# Shaping a minibinder against a DUF3783 domain-containing protein

The starting design is a 63-residue, three-helix minibinder set against a DUF3783 domain-containing protein from Eubacteriales, possibly a single domain of it.

Target: MGMLLAYELEKGTERELKDLAAALGHQVKIVGSSNYGDPLGYVAGIAGFKKSGIRDTEGKLGSEMLVFCGLDREAMDLLLAGLRERKLQIPLKAVITPHNIQWTSRMLYQELKKEHETMTAMKKSPL

Starting binder: MSPIEEMERLLRENPKFREYVRVILGRRGLSYDPGKESAKEIVDKLLSVALNVEDFMKENILQ

A model of the two together, with the target as the first chain:
């Protein structure tokens, strides 16, 4: 049904995510650093996308990341509820879209990291 | 209440959550007009670009 791309998850979190995905009918692909320079569409196995031919040399991202592909609103809601129930705290989450499908995982990570930093700054600005 | 329904409720009821959503959608170049768009329409846009909003909800609104 849907595809979940998992990046640098702790082993316990990875196991719980795979169990949740199986219960909801989604596939999980564990993405290694050798593919961080490839388009998201290629990483997700979408027809028409190819490896970049450019090797990523920056190593680990340094944070857990989870990317969703092919989930509708109801499927997303069930997935988010399952993550909450299992207390799986994955700080960076995104959906593959027509806008970002040609981005690399490294580019997506960097964008999500900026977004996370913005969120953290807003938490420090109470009423 | 489901996570998405909670986001919709918070858009209607919580000014801090609305400001957070405005900033996130603005960074992605998406419109945010709660006077003309329903909570469902705004959450659908949010789900299409970023999901880190759930972390904000856990730390500032739900916990």
């Amino acid at each position: 049904m849907g595809m979940l791309l998992a990046y640098e998850l702790e082993k316990g979190t990875e196991r719980e995510l795979k169990d949740l995905a199986a219960a909801l009918g989604h596939q999980v692909k564990i993405v290694g650093s050798s593919n961080y320079g490839d388009p998201l569409g290629y990483v997700a196995g979408i027809a028409g996308f190819k490896k970049s031919g450019i090797r990523d040399t920056e190593g680990k991202l340094g944070s857990e990341m989870l990317v969703f592909c092919g989930l509708d609103r109801e499927a997303m809601d069930l997935l988010l509820a399952g993550l909450r129930e299992r207390k799986l705290q994955i700080p960076l989450k995104a959906v593959i879209t027509p806008h970002n499908i040609q981005w690399t995982s490294r580019m997506l990570y960097q964008e999500l990291k900026k977004e996370h930093e913005t969120m953290t700054a807003m938490k420090k600005s109470p009423l | 209440m489901s996570p998405i329904e909670e986001m919709e409720r918070l858009l209607r009821e919580n000014p801090k959550f609305r400001e957070y959503v405005r900033v996130i959608l603005g960074r992605r170049g998406l419109s945010y007009d709660p006077g003309k768009e329903s909570a469902k329409e705004i959450v659908d846009k949010l789900l299409s670009v970023a999901l880190n909003v759930e972390d904000f909800m856990k730390e500032n609104i739900l916990q």

Residues numbered up to 63 are the binder's; all higher numbers here are the target's. Binder helix 1 lies along the target helix bearing Arg73, Asp77 and Arg84. Helix 2 faces Glu111, Glu115, Met119 and Met122, while helix 3 reaches from Arg73 past Lys93 to Lys123.

All structures and binding effects are computed estimates, untested by experiment. Each round alters the parent, the best design so far, at several positions, so explanations are inferences.

## Round 1: valine in place of Pro3, glutamate in place of Arg22, arginine in place of Asn52, tyrosine in place of Glu54

Q: How does this variant compare with the start?

A: It ranks far better and becomes the parent. On helix 3, Asn52 hydrogen-bonds to the Lys93 backbone; the longer, positive Arg52 instead engages Leu112 and forms a salt bridge with Glu115. Tyr54 hydrogen-bonds to Arg84, which glutamate only grazes. Both plausibly help, though the pose also shifts. Val3 keeps only Leu80 among proline's partners, and position 22 stays uninvolved.

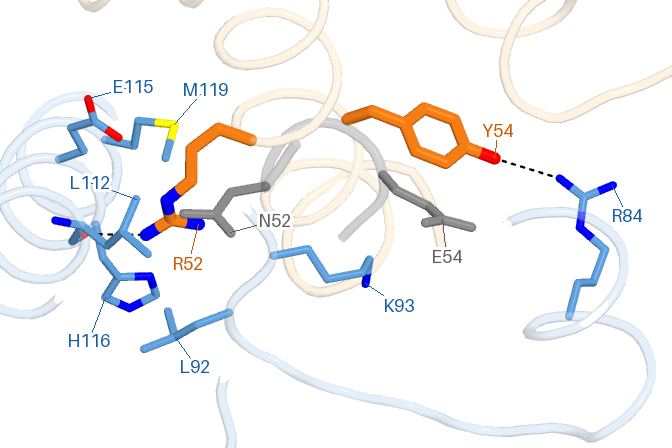
Arginine in place of Asn52 and tyrosine in place of Glu54 (old side chains gray, new orange), with target Arg84, Lys93, Leu112 and Glu115 in blue. In every panel, a dashed line is a polar contact in that particular model; a bond that most other predictions lack is treated as absent in the text.

## Round 2: leucine in place of Ile4, leucine in place of Tyr20, tryptophan in place of Tyr54

Q: What do these hydrophobic side chains do?

A: The variant ranks far worse, and its position is uncertain. In the parent, Ile4 rests against Arg73, Met76 and Asp77, Tyr20 against Met119 and Met122, and Tyr54 bonds to Arg84. Altered shapes or lost hydroxyls could be responsible.

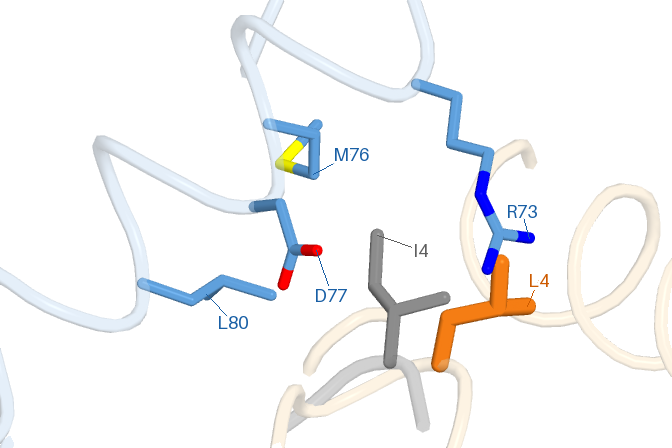
Leucine in place of Ile4, overlaid on the parent's pose near Arg73, Met76 and Asp77.

## Round 3: phenylalanine in place of Leu11, glutamate in place of Pro34, isoleucine in place of Ala50

Q: How does this trio fare?

A: It is predicted to strengthen binding greatly, and all three carry forward. None of these positions touches the target consistently, before or after. Larger hydrophobic residues in helices 1 and 3 may firm up the binder itself. Elsewhere, Arg28 gains contact with Trp103, and Arg52 a hydrogen bond to the Lys93 backbone.

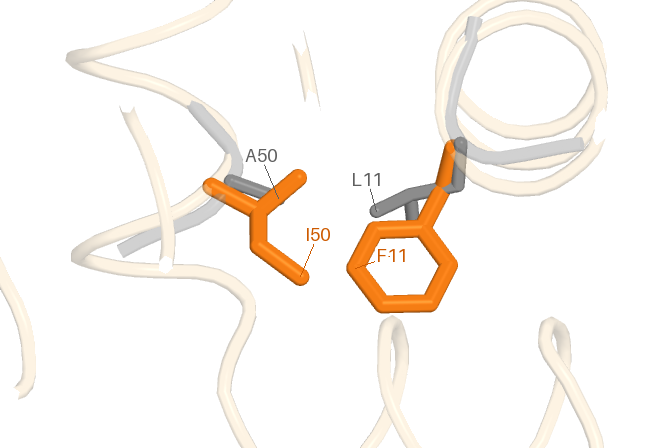
Phenylalanine in place of Leu11 and isoleucine in place of Ala50, with no target residue close enough to draw.

## Round 4: lysine in place of Glu8, lysine in place of Gly26, phenylalanine in place of Tyr32

Q: What follows from adding positive charge?

A: By the model, this variant is much less likely to bind. Helix 1 trades Glu8's salt bridge with Arg73 for two neighboring positive charges, a likely source of repulsion. Positions 26 and 32 make no lasting target contact.

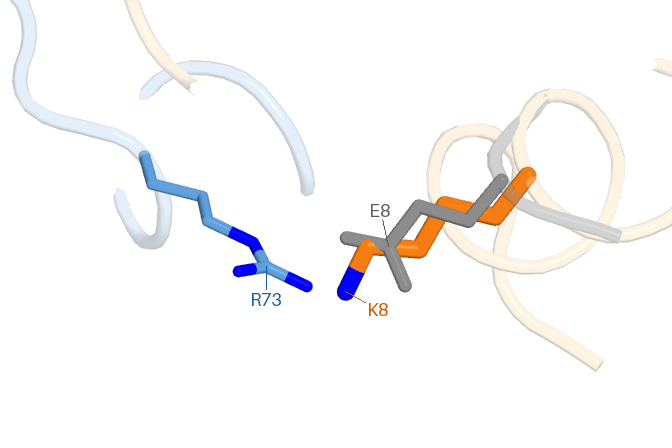
Lysine in place of Glu8, beside Arg73.

## Round 5: lysine in place of Glu8, aspartate in place of Lys40, phenylalanine in place of Arg52

Q: How does this combination rank?

A: Far worse. Lys8 again faces Arg73, while Asp40 removes a like charge there without gaining a partner. Phe52 nestles against Leu112, Glu115, His116 and Met119, but cannot supply arginine's salt bridge or side-chain hydrogen bonds.

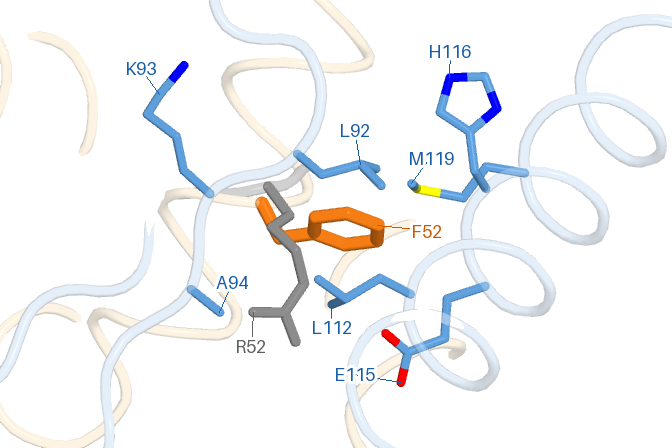
Phenylalanine in place of Arg52, near Lys93, Leu112 and Glu115.

## Round 6: valine in place of Ile4, phenylalanine in place of Ile24, glutamine in place of Arg52, aspartate in place of Glu59

Q: What is the combined effect?

A: It is predicted to be strongly deleterious, with no reliable placement. Valine shortens the side chain facing Met76, phenylalanine may crowd Ile24's spot against Glu115, Thr118 and Met119, and glutamine lacks the charge that pairs with Glu115. Glu59 is peripheral.

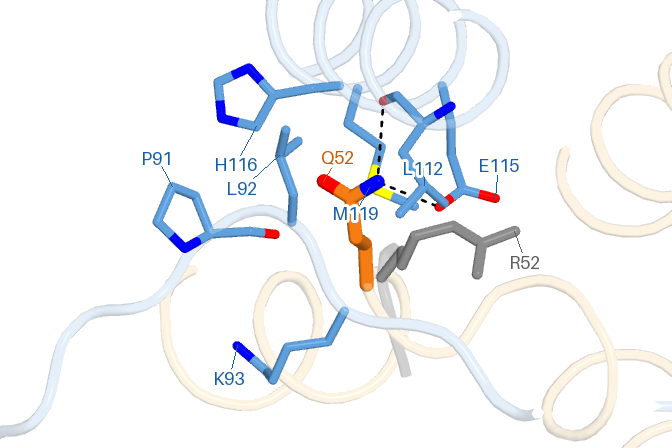
Glutamine in place of Arg52, with Lys93, Leu112 and Glu115.

## Round 7: threonine in place of Glu6, threonine in place of Lys16, leucine in place of Arg27, glutamate in place of Asp55

Q: What happens when these charged residues change?

A: The design ranks far worse and cannot be placed with confidence. The parent's Glu6 pairs with Arg84, Arg27 with Glu111 and Asp55 with Lys93. Neutral residues rule out the first two salt bridges, a plausible cost. Lys16 only brushes Pro126.

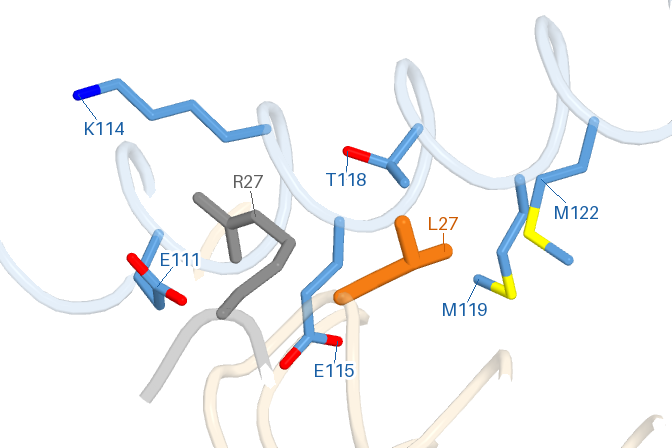
Leucine in place of Arg27, overlaid on the parent's pose near Glu111, Lys114 and Thr118.

## Round 8: leucine in place of Tyr54, leucine in place of Phe56, valine in place of Lys58

Q: How do aliphatic residues fare on helix 3?

A: Together they are predicted to weaken binding greatly. Leu54 loses the Arg84 hydrogen bond, and Leu56 keeps His116 and Met119 but misses Thr120. These losses may outweigh removing Lys58's positive charge from beside Arg84.

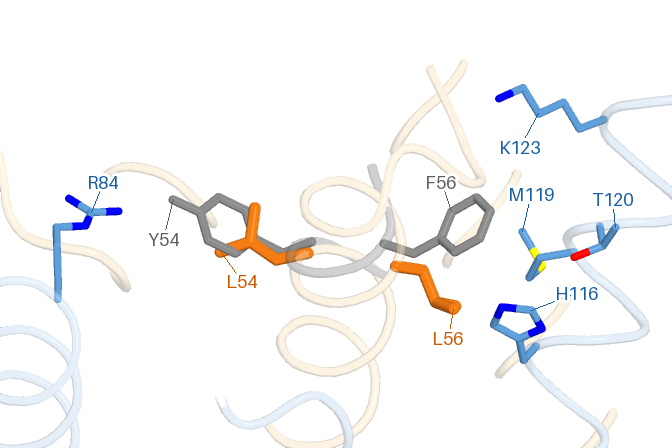
Leucine in place of both Phe56 and Tyr54, with Arg84, His116, Met119 and Thr120.

## Round 9: glutamine in place of Glu5, glutamine in place of Glu6, glutamate in place of Asp55, tyrosine in place of Phe56

Q: Where do these conservative substitutions rank?

A: Far worse than the parent. Position 5 stays marginal, but uncharged Gln6 forfeits the Arg84 salt bridge. Glu55 still pairs with Lys93, though Leu51 and Arg52 lose contacts there, perhaps displaced by its extra length. Tyr56 adds hydrogen bonds to Met119 and Thr120.

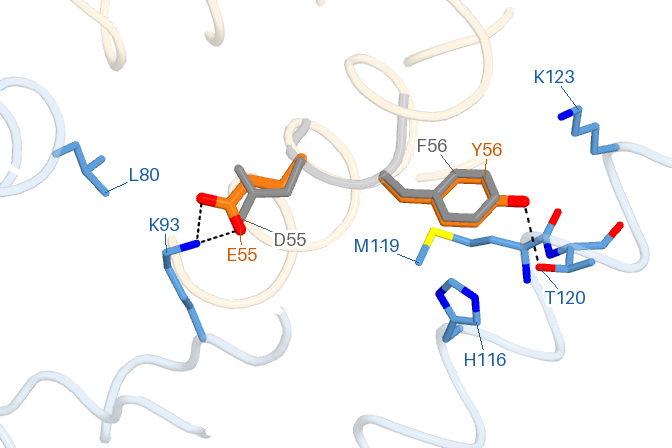
Tyrosine in place of Phe56 and glutamate in place of Asp55, with Lys93, Met119 and Thr120.

## Round 10: methionine in place of Leu51, leucine in place of Arg52, tryptophan in place of Lys58

Q: What does a more hydrophobic helix 3 do?

A: The model makes this version much less likely to bind. Met51 leaves Leu80 for Leu112 and Glu115, while Trp58 merely skims Arg84. Leu52 touches only Met119, giving up the Glu115 salt bridge and Lys93 hydrogen bond, which again suggests that arginine's polar end matters.

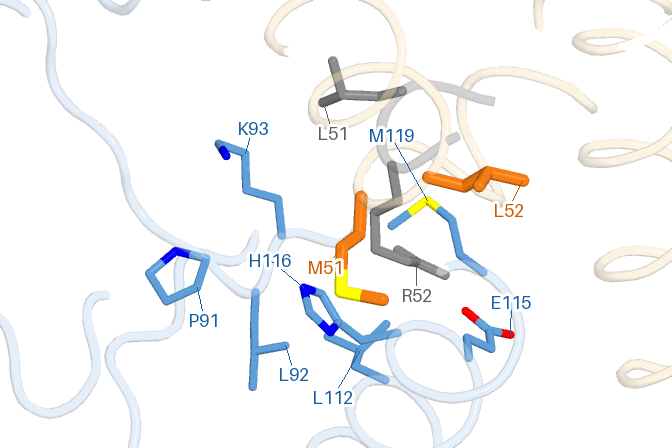
Methionine in place of Leu51 and leucine in place of Arg52 near Lys93, Leu112 and Glu115, with the parent overlaid on the new pose.

## Round 11: tryptophan in place of Glu19, asparagine in place of Arg28, tyrosine in place of Phe56

Q: What is predicted for this set?

A: It is about neutral, so the parent stays. Trp19 keeps Met122 and adds Leu127. Asn28 exchanges contacts with Trp103 and Glu111 for a hydrogen bond to Glu115. Tyr56 retains His116 and Met119 and bonds to Thr120. Tyrosine thus seems tolerable, pointing to the other substitutions in round 9.

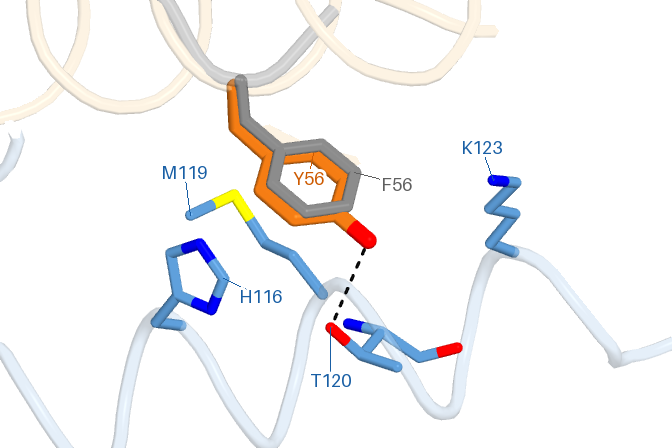
Tyrosine in place of Phe56, with His116, Met119 and Thr120.

## Round 12: valine in place of Lys40, asparagine in place of Phe56, arginine in place of Asn60

Q: How does the binder respond?

A: It ranks far worse and adopts a different pose. Val40 now meets Pro98 and His99, away from lysine's neighbor Arg73. Small, polar Asn56 abandons the Met119 patch for the Leu127 backbone, and position 60 loses Lys123. Removing the ring may unseat this end of helix 3.

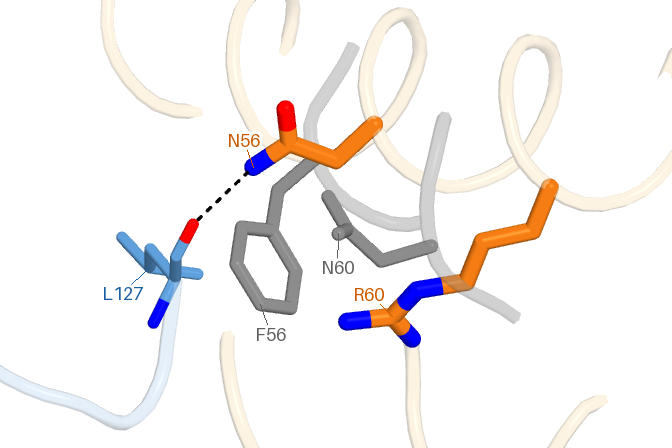
Asparagine in place of Phe56 and arginine in place of Asn60, with Leu127 and the parent overlaid on the new pose.

## Round 13: tryptophan in place of Tyr20, tyrosine in place of Arg27, isoleucine in place of Phe56

Q: What comes of rearranging the aromatic residues?

A: Binding is predicted to weaken sharply. Trp20 still covers both methionines but loses the hydrogen bond to the Lys123 backbone. Tyr27 gives up Glu111, Lys114 and Thr118, and Ile56 retains only Met119. Each loss could contribute.

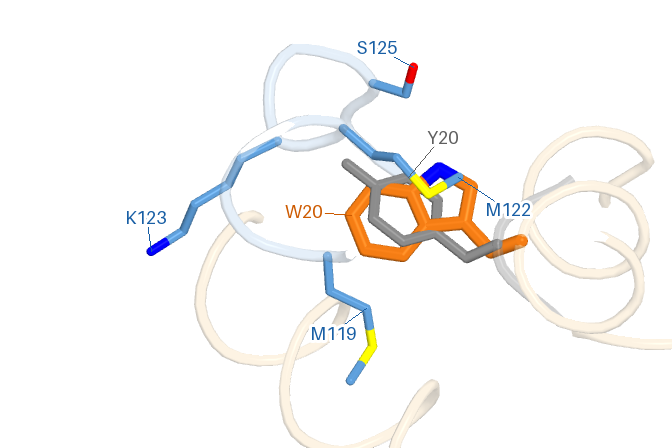
Tryptophan in place of Tyr20, with Met119, Met122 and Lys123.

## Round 14: lysine in place of Glu19, phenylalanine in place of Tyr20, glutamate in place of Phe56

Q: How is this variant judged?

A: It ranks far worse, with no dependable binding position. Lysine reverses the charge beside Met122, Phe20 lacks tyrosine's hydroxyl, and glutamate puts a charge where a ring lay against Met119, probably a poor match for that nonpolar side chain.

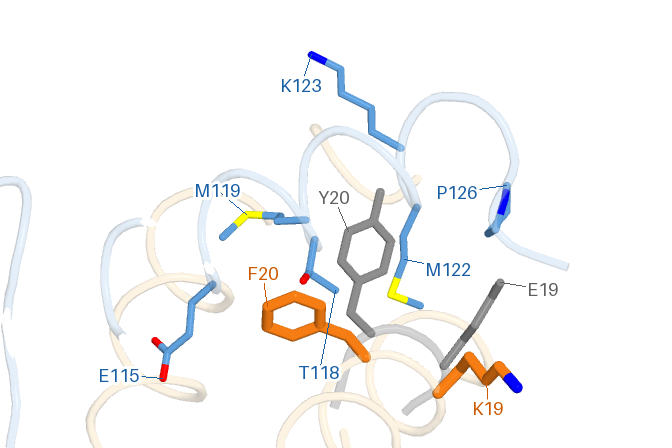
Phenylalanine in place of Tyr20 and lysine in place of Glu19, with Met119, Met122 and Lys123.

## Round 15: threonine in place of Met1, aspartate in place of Lys40, tryptophan in place of Phe56

Q: What do these three do together?

A: They are predicted to be strongly deleterious. Position 1 remains marginal, and Asp40 only grazes Arg73. Trp56 keeps His116 and Met119 but swaps Thr120 for Lys123. Its bulk may disturb the fit, since Arg27, Arg28 and Leu51 also lose contacts.

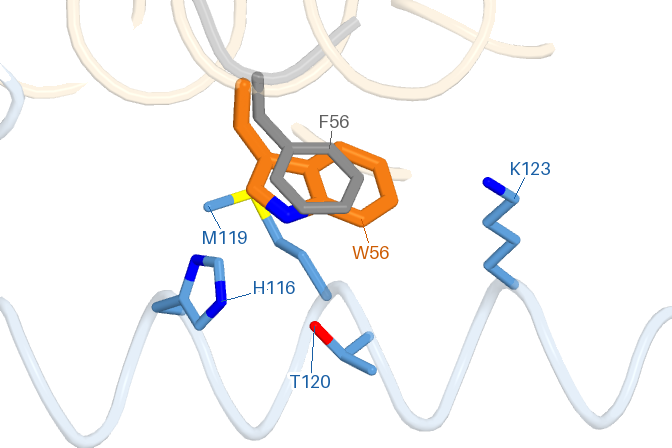
Tryptophan in place of Phe56, with His116, Met119, Thr120 and Lys123.

## Round 16: tryptophan in place of Tyr20, tyrosine in place of Asp44, leucine in place of Glu59

Q: How does this compare with the parent?

A: It ranks worse. Trp20 again lacks the Lys123 hydrogen bond. Tyr44 leans on Asp72 and Arg73 and bonds to the Leu71 backbone, which may not repay losing aspartate's salt bridge with Arg73. Position 59 stays peripheral.

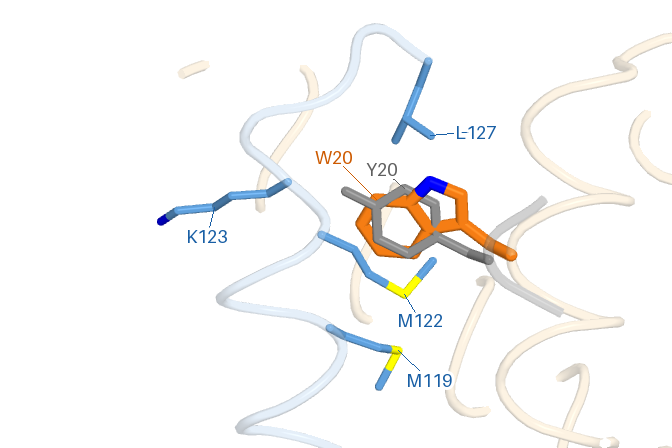
Tryptophan in place of Tyr20, near Met119, Met122 and Lys123.

## Round 17: alanine in place of Ile4, isoleucine in place of Val23, isoleucine in place of Leu51

Q: What does resizing and reshaping these side chains do?

A: The result is much less likely to bind, by the model. Ile23 keeps Met122, and Ile51 adds Met76 to Leu80 and Lys93. Ala4 is the likeliest cause: it retains Asp77 but seems too short to reach Arg73 and Met76.

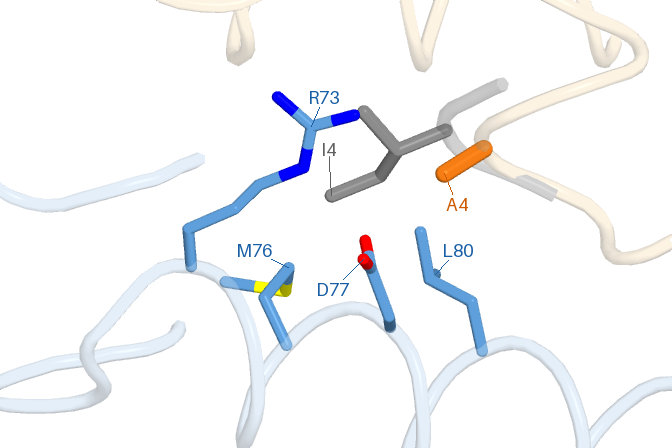
Alanine in place of Ile4, with Arg73, Met76 and Asp77.

## Round 18: leucine in place of Lys16, tyrosine in place of Leu46, glutamine in place of Lys58

Q: What is the outcome for this group?

A: It ranks better and becomes the parent. None of the new residues holds a target contact. Gln58 removes a positive charge near Arg84, which may ease repulsion, although losing that charge does not rescue rounds 8 or 10. Contacts explain little about positions 16 and 46.

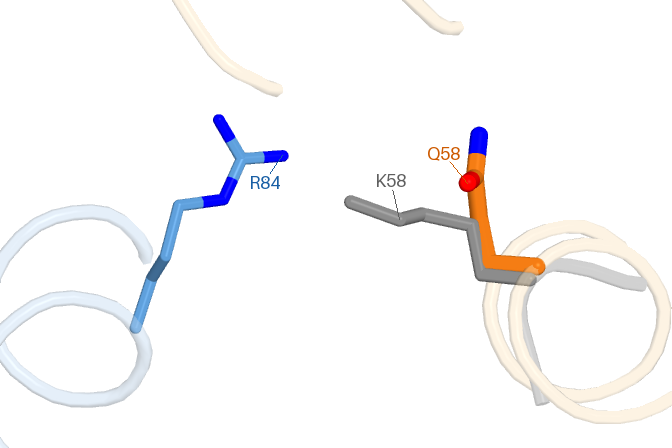
Glutamine in place of Lys58, near Arg84.

## Round 19: asparagine in place of Ser2, phenylalanine in place of Val23, leucine in place of Phe56

Q: How do these substitutions fare?

A: They are predicted to weaken binding greatly, leaving the pose unresolved. Asparagine may disturb Ser2's hydrogen bond to Asp77, phenylalanine may overfill Val23's space against Met122, and position 56 again loses its ring.

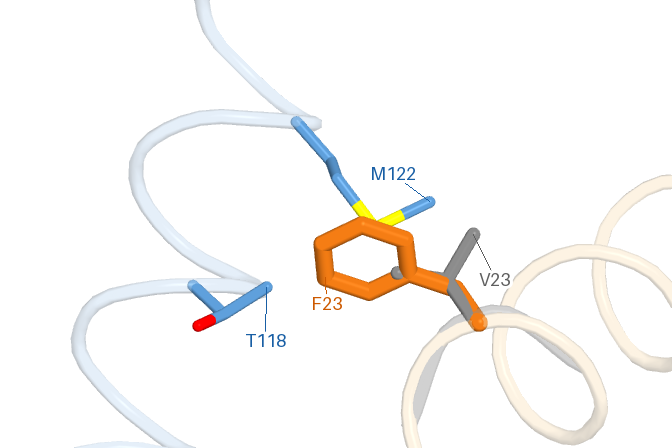
Phenylalanine in place of Val23, overlaid on the parent's pose near Thr118 and Met122.

## The resulting design and what the target wants

The best design carries the substitutions of rounds 1, 3 and 18. It ranks far better than the start, with a confidently predicted interface.

Final binder: MSVIEEMERLFRENPLFREYVEVILGRRGLSYDEGKESAKEIVDKYLSVILRVYDFMQENILQ

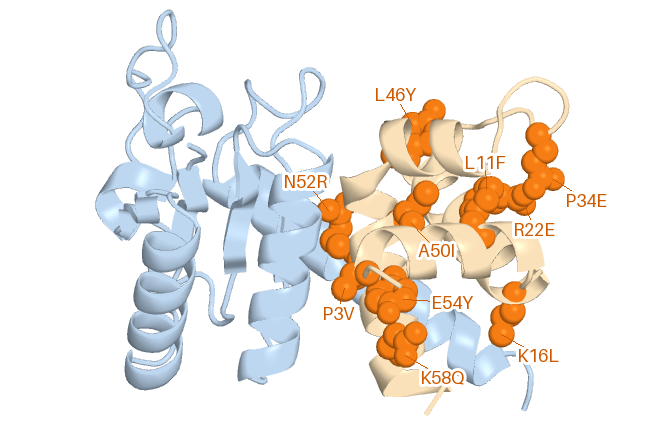
The final complex, with target pale blue, binder pale orange and changed side chains as orange spheres.

Although no substitution is tested alone, the predictions favor matching the target's charges: Glu8 and Asp44 for Arg73, Glu6 for Arg84, Asp55 for Lys93, Arg27 for Glu111 and Arg52 for Glu115. They also favor well-fitted hydrophobic residues: Ile4 on Met76, Leu51 on Leu80, and Val23 and Ile24 along the Met119–Met122 patch. Tyrosines at 20 and 54 supply hydrogen bonds, and position 56 suits phenylalanine or perhaps tyrosine. Away from the interface, Phe11, Glu34 and Ile50 are favored as a group, as are Leu16, Tyr46 and Gln58.

The predictions argue against lysine at 8 or 58 beside the target's arginines, shrinking Ile4, removing Arg52's charge, and making position 56 nonaromatic or as bulky as tryptophan.